# A helical minibinder against universal stress protein F

The target was universal stress protein F from Alphaproteobacteria, or possibly one domain of it.

Target sequence: MYKNILVPIALDHDRNTSEALAIANAISEDGAKITALHVMEEVPAYVAQYLPEGQLEDNVNELERRLQDELKDASNVSIAVISGHAGHAIVDYAKDNKVDCIVVASHRPGLTDFFLGSTAARVVRHAPCAVHVSR

The site included a largely hydrophobic stretch from Val43 to Leu63, the charged Glu41 and Arg66, and loops around Leu11, His85 and Gly117.

Starting binder, 90 residues: SIEEIAEELKKKYPGKKPGEIAFEAMAKALKGDPEAKEALIKVYEYLQERRERSGFSEEEFLEDFASMLALLFGSEAADLQYSILERLEQ

Predicted structure:
Amino acid sequence: MYKNILVPIALDHDRNTSEALAIANAISEDGAKITALHVMEEVPAYVAQYLPEGQLEDNVNELERRLQDELKDASNVSIAVISGHAGHAIVDYAKDNKVDCIVVASHRPGLTDFFLGSTAARVVRHAPCAVHVSR
Amino acid sequence: SIEEIAEELKKKYPGKKPGEIAFEAMAKALKGDPEAKEALIKVYEYLQERRERSGFSEEEFLEDFASMLALLFGSEAADLQYSILERLEQ
């Protein structure tokens, strides 16, 4: 059983997040640490200048609100939000925090199952620890 | 439709990568909004440059592009990219 579990989350399919957290609880020891990690891209300032004032901030705030709503009932889960490229940031976070298992669940933003394949593949290839991939 | 434009671009230029085709189709959709089009061009260039430094695959680039589109233009723009890509895989 695992003591320090990382669950990367995206905000598009609440069902997949709930499934990944259920798996993390099922494979954890009593008193295990479970961290839900959201990796947010950063838009360079020279790109953002072309948008109507406030548009980027509104979109970012909406994404963060959805994260808070998704996790509001998961009191045994710590929340972390960091910036970067998802595949790299997940691996780096796991190294820096001595994570012993990463749980990656399948889900689709909108109508397609897009993000999991590439992110999961990079995590499996580079993780410093066990990886559970749920489909 | 923009997806049909992407299909025509693929037939005309079969050597273009899916990301180039999706970018060009979206740039055409933004011809009436030059500042939004410039934001699109700049983020595409940024992600291409990041891809070259990091050795990211075309698939990794496409995931990054969709994430950036959602931040810049809302989730509908990311959905459009996914729809274009589905058309190109046929």
């Amino acid at each position: 059983m695992y003591k320090n579990i990382l669950v990367p989350i995206a905000l598009d399919h609440d069902r997949n997040t709930s499934e990944a957290l259920a798996i993390a609880n099922a494979i954890s020891e009593d008193g295990a640490k479970i961290t839900a990690l959201h990796v947010m891209e950063e838009v360079p300032a020279y790109v953002a200048q072309y948008l109507p004032e406030g548009q980027l901030e509104d979109n970012v705030n909406e994404l963060e609100r959805r994260l808070q709503d998704e996790l509001k009932d998961a009191s045994n889960v710590s929340i972390a939000v960091i910036s970067g490229h998802a595949g790299h940031a997940i691996v780096d976070y796991a190294k820096d925090n001595k994570v012993d298992c990463i749980v990656v669940a399948s889900h689709r933003p909108g109508l397609t199952d897009f993000f999991l394949g590439s992110t999961a593949a990079r995590v499996v290839r580079h993780a410093p620890c066990a990886v559970h991939v749920s489909r | 439709s923009i997806e049909e434009i992407a299909e025509e671009l693929k037939k005309k230029y079969p050597g273009k990568k899916p990301g180039e085709i999706a970018f060009e189709a979206m740039a055409k959709a933004l011809k009436g909004d030059p500042e939004a089009k410039e934001a699109l061009i700049k983020v595409y260039e940024y992600l291409q440059e990041r891809r070259e430094r990091s050795g990211f695959s075309e698939e990794e680039f496409l995931e990054d592009f969709a994430s950036m589109l959602a931040l810049l233009f809302g989730s509908e723009a990311a959905d459009l990219q996914y729809s274009i890509l589905e058309r190109l895989e046929q």

All structures were modelled, and whether a change strengthened, weakened or maintained binding was decided by computation, not measurement. Each design was made from the best design so far and compared with it. Substitutions always refer to the binder.

## The loop before helix 4 and its neighbours

The first design, p.Glu59Ser + p.Tyr82Phe, scored below the starting binder. Position 59 only brushed the target with either side chain, while the ring at 82, without its hydroxyl, moved from target Pro109 to Asp12 and Leu111. Neither change clearly explained the decline.

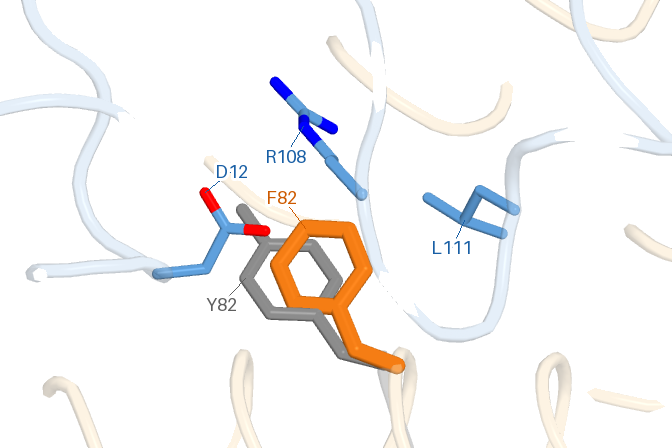
p.Tyr82Phe near target Asp12, Arg108 and Leu111, with the old binder overlaid on the new pose, the old side chain gray, the new one orange and target residues blue. In every panel, a dashed line is a polar contact in that particular model; the text follows the consensus of the predictions, so the two can differ.

The combination p.Phe56Glu + p.Glu59Ser + p.Glu60Asp + p.Asp64Ser was predicted to improve binding and became the best design so far. The binder shifted, and Glu56 hydrogen-bonded to target His85, where phenylalanine had packed. Asp60 gave up a salt bridge to target Arg122 but bonded to the backbone and side chain of Ser118, while Ser59 lay against target Thr112. Ser64 replaced a like-charge encounter with target Glu41 by a hydrogen bond. Relieving that repulsion plausibly helped, though no substitution was tested alone.

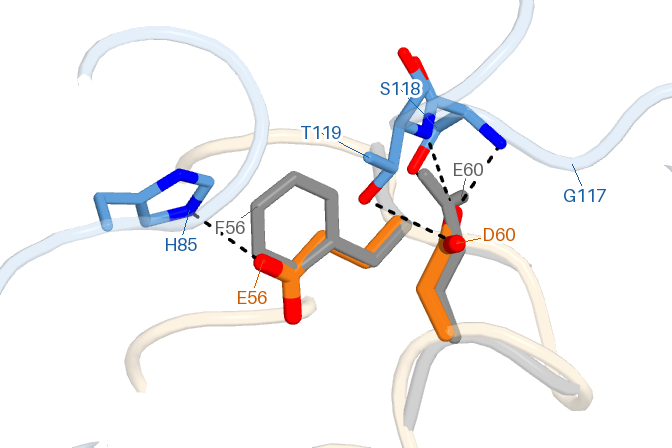
p.Glu60Asp and p.Phe56Glu beside target His85, Ser118 and Thr119, with the old binder overlaid on the new pose.

With p.Ser64Arg + p.Tyr82Lys, the design scored far below the best so far, and no reliable binding arrangement emerged. Arginine may have been too large for serine's place against target Glu41, and lysine lacked the ring that had rested on target Leu11 and Asp12.

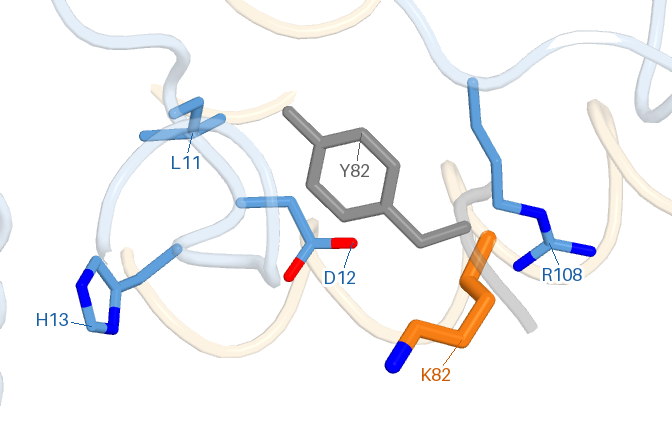
p.Tyr82Lys with target Leu11, Asp12, His13 and Arg108.

Next, p.Glu35Pro + p.Glu56Tyr + p.Asp60Tyr was predicted to impair binding. Position 35 remained peripheral, and Tyr56 still bonded to target His85. Tyr60, however, lost aspartate's hydrogen bonds to target Ser118, suggesting that a bulky ring fitted this polar spot poorly.

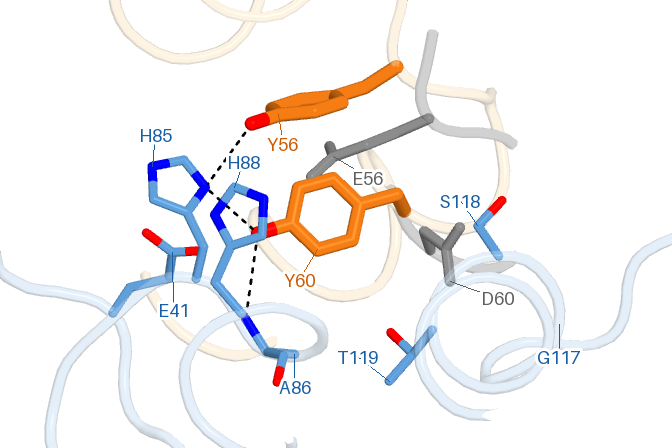
p.Asp60Tyr and p.Glu56Tyr near target His85, Ser118 and Thr119.

A design carrying p.Glu56Ser + p.Asp60Thr scored far below the best so far. The short Ser56 no longer held target His85, Thr60 bonded to the side chain of target Ser118 but not its backbone, and the binder moved.

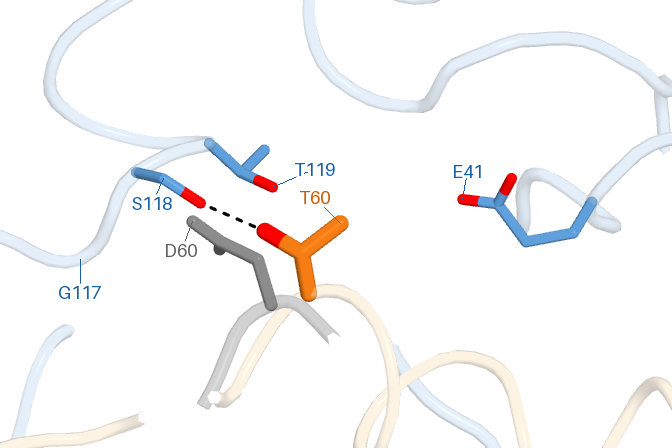
p.Asp60Thr beside target Gly117, Ser118 and Thr119.

## Helices 3 and 4 around target Glu41

The substitutions p.Arg50Met + p.Leu71Ile + p.Leu85Ile were predicted to impair binding severely, leaving no trustworthy model of the complex. Methionine could not reproduce Arg50's salt bridge to target Glu41. The isoleucines also changed the shape of side chains that had packed on target Glu41, Val43 and Leu56 (position 71) and Leu111 (position 85), so the cause remained uncertain.

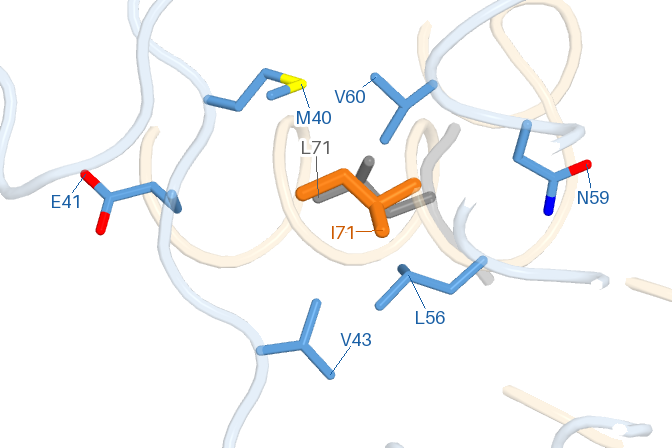
p.Leu71Ile among target Glu41, Val43, Leu56 and Asn59.

The design with p.Glu38Asp + p.Glu63Asp + p.Ser67Pro + p.Glu89Ile scored below the best so far and sat differently on the target. Asp38 still touched target Tyr50, but the shorter Asp63 lost the salt bridge to target Arg108, and Ile89 lost a bond to the target's Leu111 backbone. Pro67 gave up serine's bond to the backbone of target Glu41; lacking an amide hydrogen, it may also have strained helix 4.

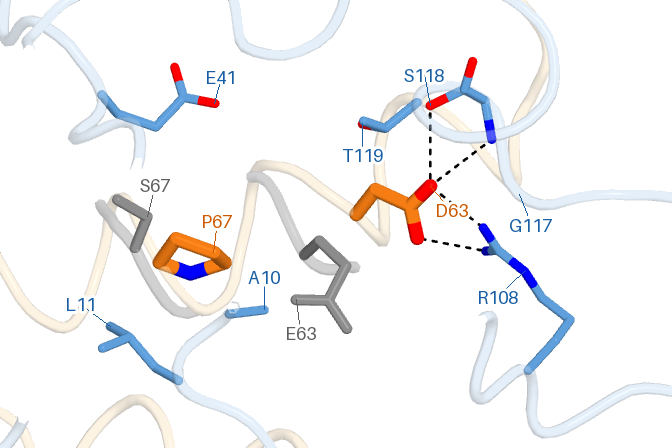
p.Glu63Asp and p.Ser67Pro near target Leu11, Glu41 and Arg108.

Predicted binding was essentially unchanged by p.Lys42Tyr + p.Asp60Thr, which was not carried forward. Tyr42 packed on target Pro44, Tyr46 and Val47, where lysine had met Tyr46 and Tyr50. This time Thr60 bonded to the backbones and side chains of target Ser118 and Thr119. Threonine thus seemed tolerable, pointing to Ser56 in the earlier decline, unless Tyr42 was compensating here.

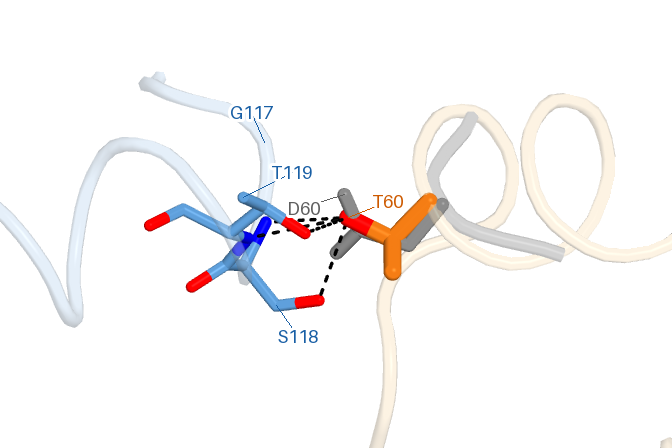
p.Asp60Thr with target Gly117, Ser118 and Thr119.

For p.Glu56His + p.Gly74Gln, the prediction was greatly impaired binding, without a dependable pose. The glutamate that had bonded to target His85 was gone. So was a loop glycine near target Asn59 and Glu62, whose flexibility may have helped the turn after helix 4.

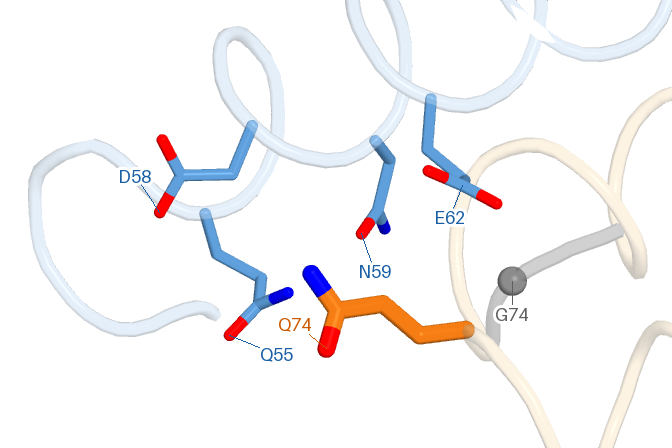
p.Gly74Gln near target Gln55, Asn59 and Glu62.

## The end of helix 4 and helix 5

The set p.Leu62Ile + p.Leu71Gln + p.Phe73Ala + p.Tyr82Phe scored far below the best design so far. Ile62 reached target Leu111, and Phe82 kept tyrosine's partners. Gln71 bonded to the backbone of target Glu41 but left Leu56, placing a polar amide among hydrophobic residues. Position 73 hardly met the target, though removing its ring could have loosened the binder's own fold.

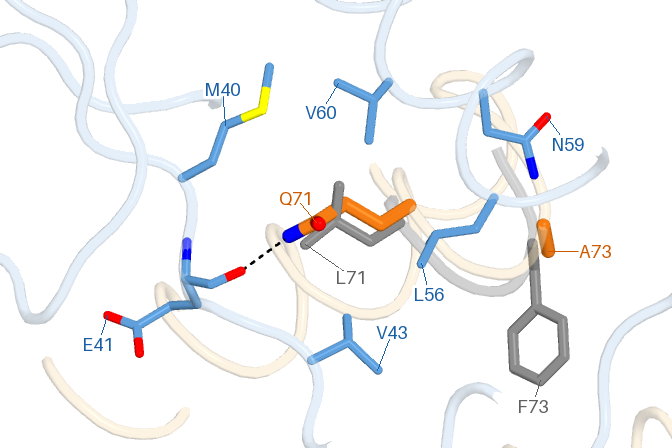
p.Leu71Gln and p.Phe73Ala near target Glu41, Val43, Leu56 and Asn59.

With p.Ser75Val + p.Tyr82Phe + p.Leu85Val, the design scored above the best so far and replaced it. Ser75 had hydrogen-bonded to target Glu62 and Arg66; valine instead packed against both and against Leu63. Phe82 stayed on target Leu11 and Asp12, while Val85 withdrew from target Leu111. Nonpolar packing at 75 was the likeliest benefit, since even charged residues have greasy stems, but it was not isolated.

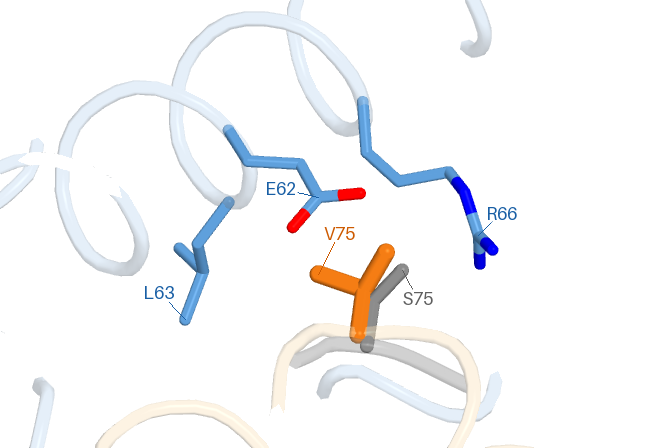
p.Ser75Val against target Glu62, Leu63 and Arg66.

Introducing p.Tyr46Val + p.Leu71Trp + p.Phe73Trp was predicted to impair binding greatly. Val46 still met target Pro44, and Trp73 remained marginal. Trp71 spread onto target Met40, Glu42 and Val60 but left Val43, and binder Ser64 lost its bond to target Glu41. The large ring may have displaced neighbouring interactions.

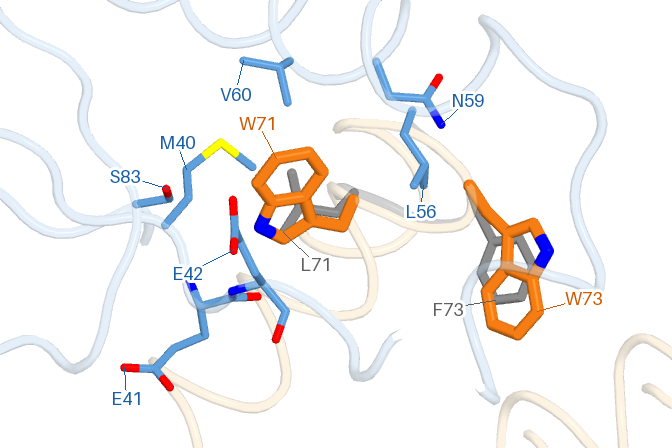
p.Leu71Trp and p.Phe73Trp near target Met40, Glu41, Leu56 and Asn59.

The pair p.Glu38Phe + p.Val75Arg scored below the best design so far. Phe38 packed on target Tyr50 as glutamate had. Arg75 reached target Leu11 and formed a salt bridge with Glu70, but abandoned Glu62 and Leu63 and brought positive charge beside Arg66, probably an unfavorable exchange.

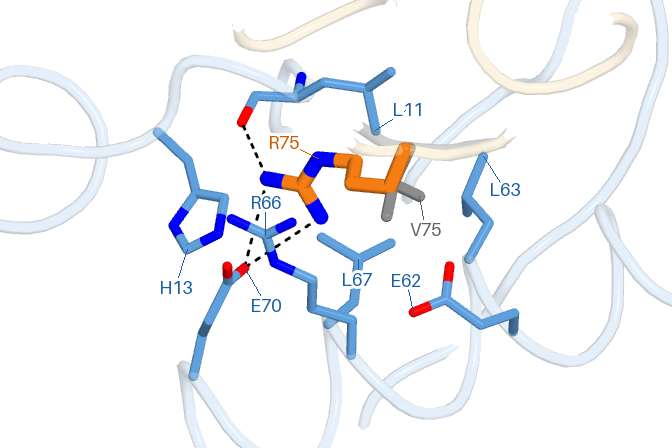
p.Val75Arg among target Leu11, Leu63, Arg66 and Glu70.

A large predicted impairment followed p.Ala70Phe + p.Leu71Glu. Phe70 added packing on target Leu11 and Leu63, and Glu71 bonded to the backbone of target Val43, yet binder Ser64 and Ser67 stopped packing on target Glu41. Burying a carboxylate in leucine's hydrophobic site was probably costly.

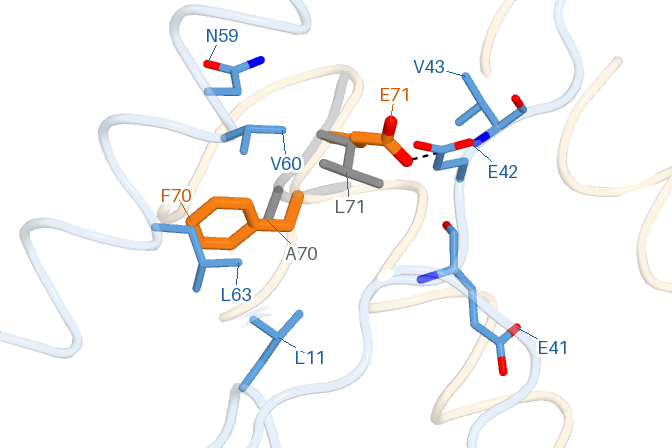
p.Leu71Glu and p.Ala70Phe near target Leu11, Val43 and Leu63.

## Contacts across helices 3 to 5

The design bearing p.Glu56Asn + p.Phe73Thr scored far below the best so far. Asn56 lost the bond to target His85, while Thr73, like phenylalanine, only grazed target Asn59. The binder shifted, and its Glu38 and Lys42 came off target Tyr50, Tyr46 and Val47. Either the missing bond or altered packing within the binder could have been responsible.

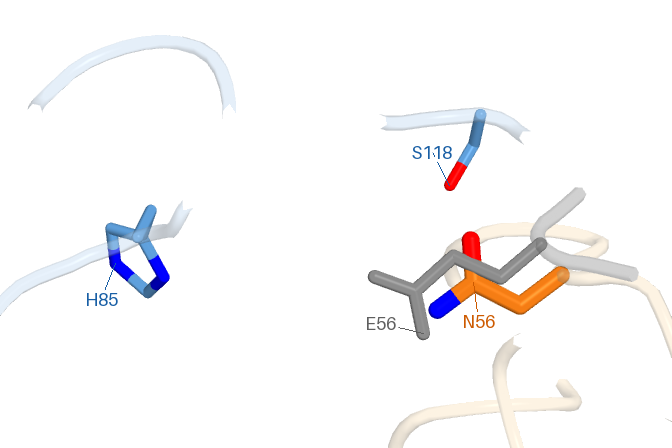
p.Glu56Asn with target His85 and Ser118.

Binding was predicted to be heavily impaired by p.Ala39Glu + p.Asp60Gln + p.Leu62Thr + p.Asp79Glu, and no credible pose was found. Asp60 had bonded to target Ser118 and Asp79 had paired with target Arg66, so longer side chains may have upset both. Glu39 put charge near target Val47 and Tyr50, whereas Leu62 had made no lasting target contact.

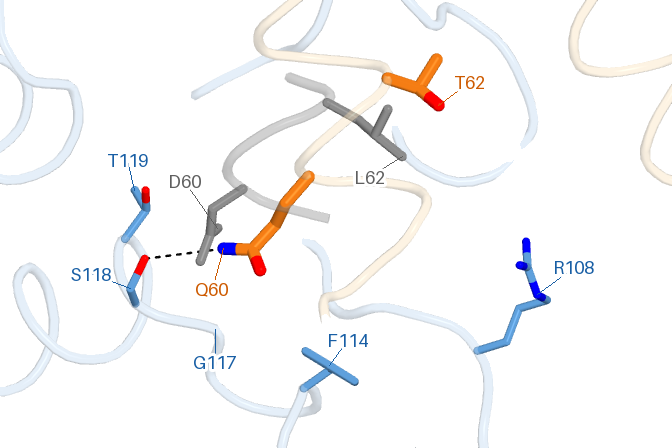
p.Asp60Gln and p.Leu62Thr near target Arg108, Gly117 and Ser118.

The combination p.Glu35Met + p.Arg50Met + p.Leu71Lys + p.Leu72Phe scored far below the best design so far, with its placement unresolved. Position 35 had been peripheral, but Arg50's salt bridge to target Glu41 was again removed. Lys71 introduced charge at a hydrophobic contact, and Phe72 added bulk where leucine had fitted against target Val43 and Leu51.

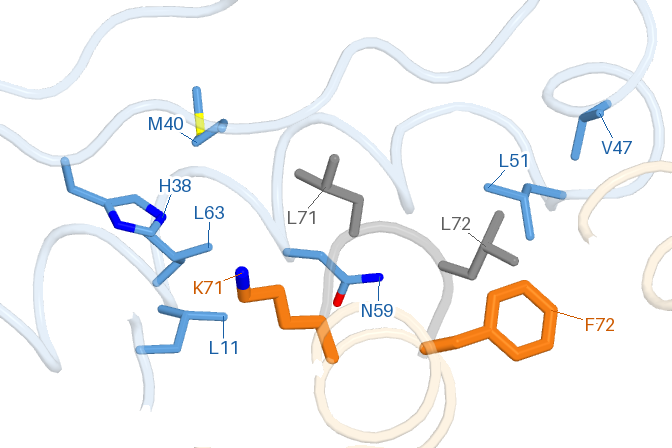
p.Leu71Lys and p.Leu72Phe overlaid on the earlier design's pose, near target Met40, Val47, Leu51 and Asn59.

The substitutions p.Lys16Arg + p.Val43Gly were predicted to improve binding, giving a new best design so far. Position 16 made no steady target contact with either residue, and Gly43 largely gave up valine's packing on target Val47. Elsewhere, binder Leu47 met target Glu41, and binder Asp60 and Glu63 gained bonds to the backbones of target Thr119 and Leu11, respectively, although Ser64 lost its bond to target Glu41. Removing bulk may have let the helices settle; local contacts alone did not explain the gain.

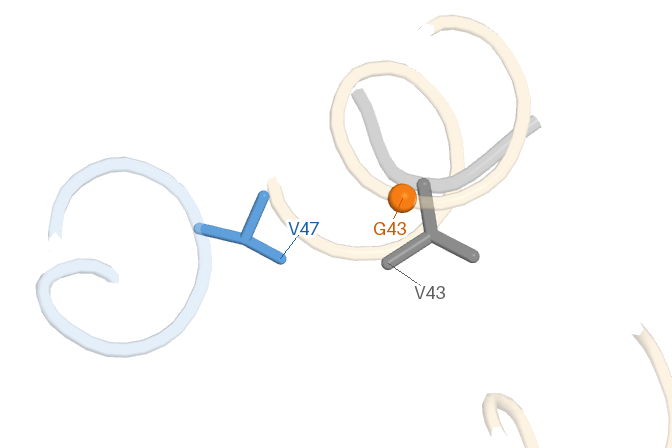
p.Val43Gly beside target Val47.

With p.Ala66Ser + p.Leu71Phe + p.Leu72Gly, the design scored far below the best so far. Ser66 only skimmed target Leu11, as alanine had, and Phe71 traded target Glu41 for Met40 and Glu42. Gly72 preserved the backbone bonds to target Gln55 and Asn59 but lost the packing on Val47 and Leu51, probably leaving that hydrophobic surface poorly covered.

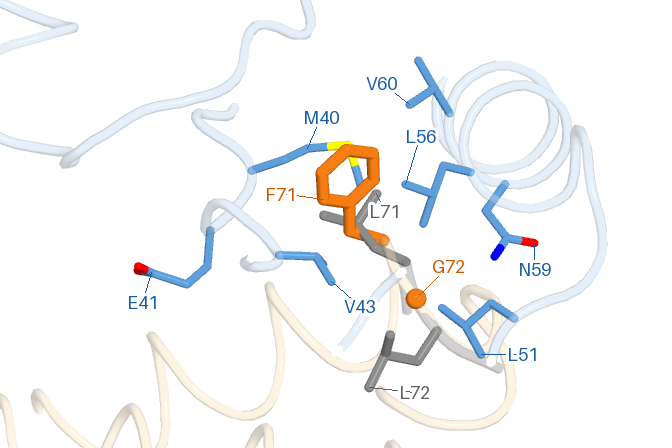
p.Leu71Phe and p.Leu72Gly near target Val43, Leu51, Leu56 and Asn59.

## What the target favored

The best design overall carried p.Lys16Arg + p.Val43Gly + p.Phe56Glu + p.Glu59Ser + p.Glu60Asp + p.Asp64Ser + p.Ser75Val + p.Tyr82Phe + p.Leu85Val. It scored far above the start, with a confidently modelled interface.

Final sequence: SIEEIAEELKKKYPGRKPGEIAFEAMAKALKGDPEAKEALIKGYEYLQERRERSGESESDFLESFASMLALLFGVEAADLQFSIVERLEQ

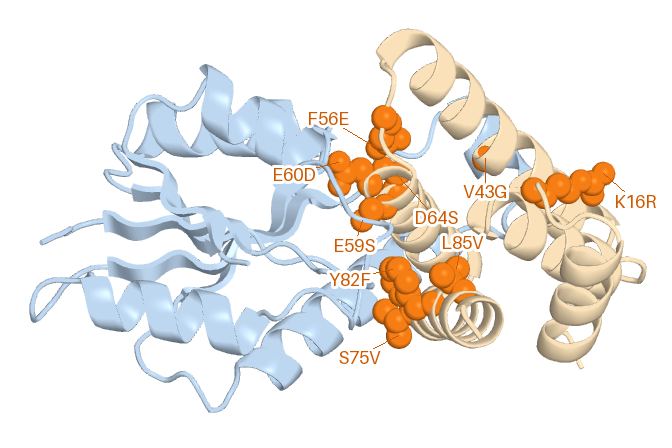
The final complex, with the target pale blue, the binder pale orange and side chains differing from the start as orange spheres.

The predictions favored a hydrophobic centre: binder Met68, Leu71 and Leu72 covering target Val43, Val47, Leu51, Leu56 and Val60, with the leucines' backbones bonded to target Asn59. Every design replacing Leu71 scored far lower, although each carried other substitutions. Nearby, small nonpolar Val75 suited target Leu63, and an aromatic ring at 82 suited target Leu11 and Asp12.

Around this centre, they favored well-placed polar groups: binder Arg50 and Ser67 at target Glu41, Asp79 at target Arg66, Glu63 at the backbone of target Leu11 and Asp12, and a short hydrogen-bonding residue, aspartate or possibly threonine, at 60 against target Ser118 and Thr119. Glutamate was preferred at 56, although its bond to target His85 was not among the final model's main contacts, and the best design had small residues at 43 and 64.

With the caution that substitutions always came in groups, the predictions argued against charge or extra bulk at 71, stripping the side chain from 72, long residues at 60, proline at 67, and like charges beside target Glu41 or Arg66.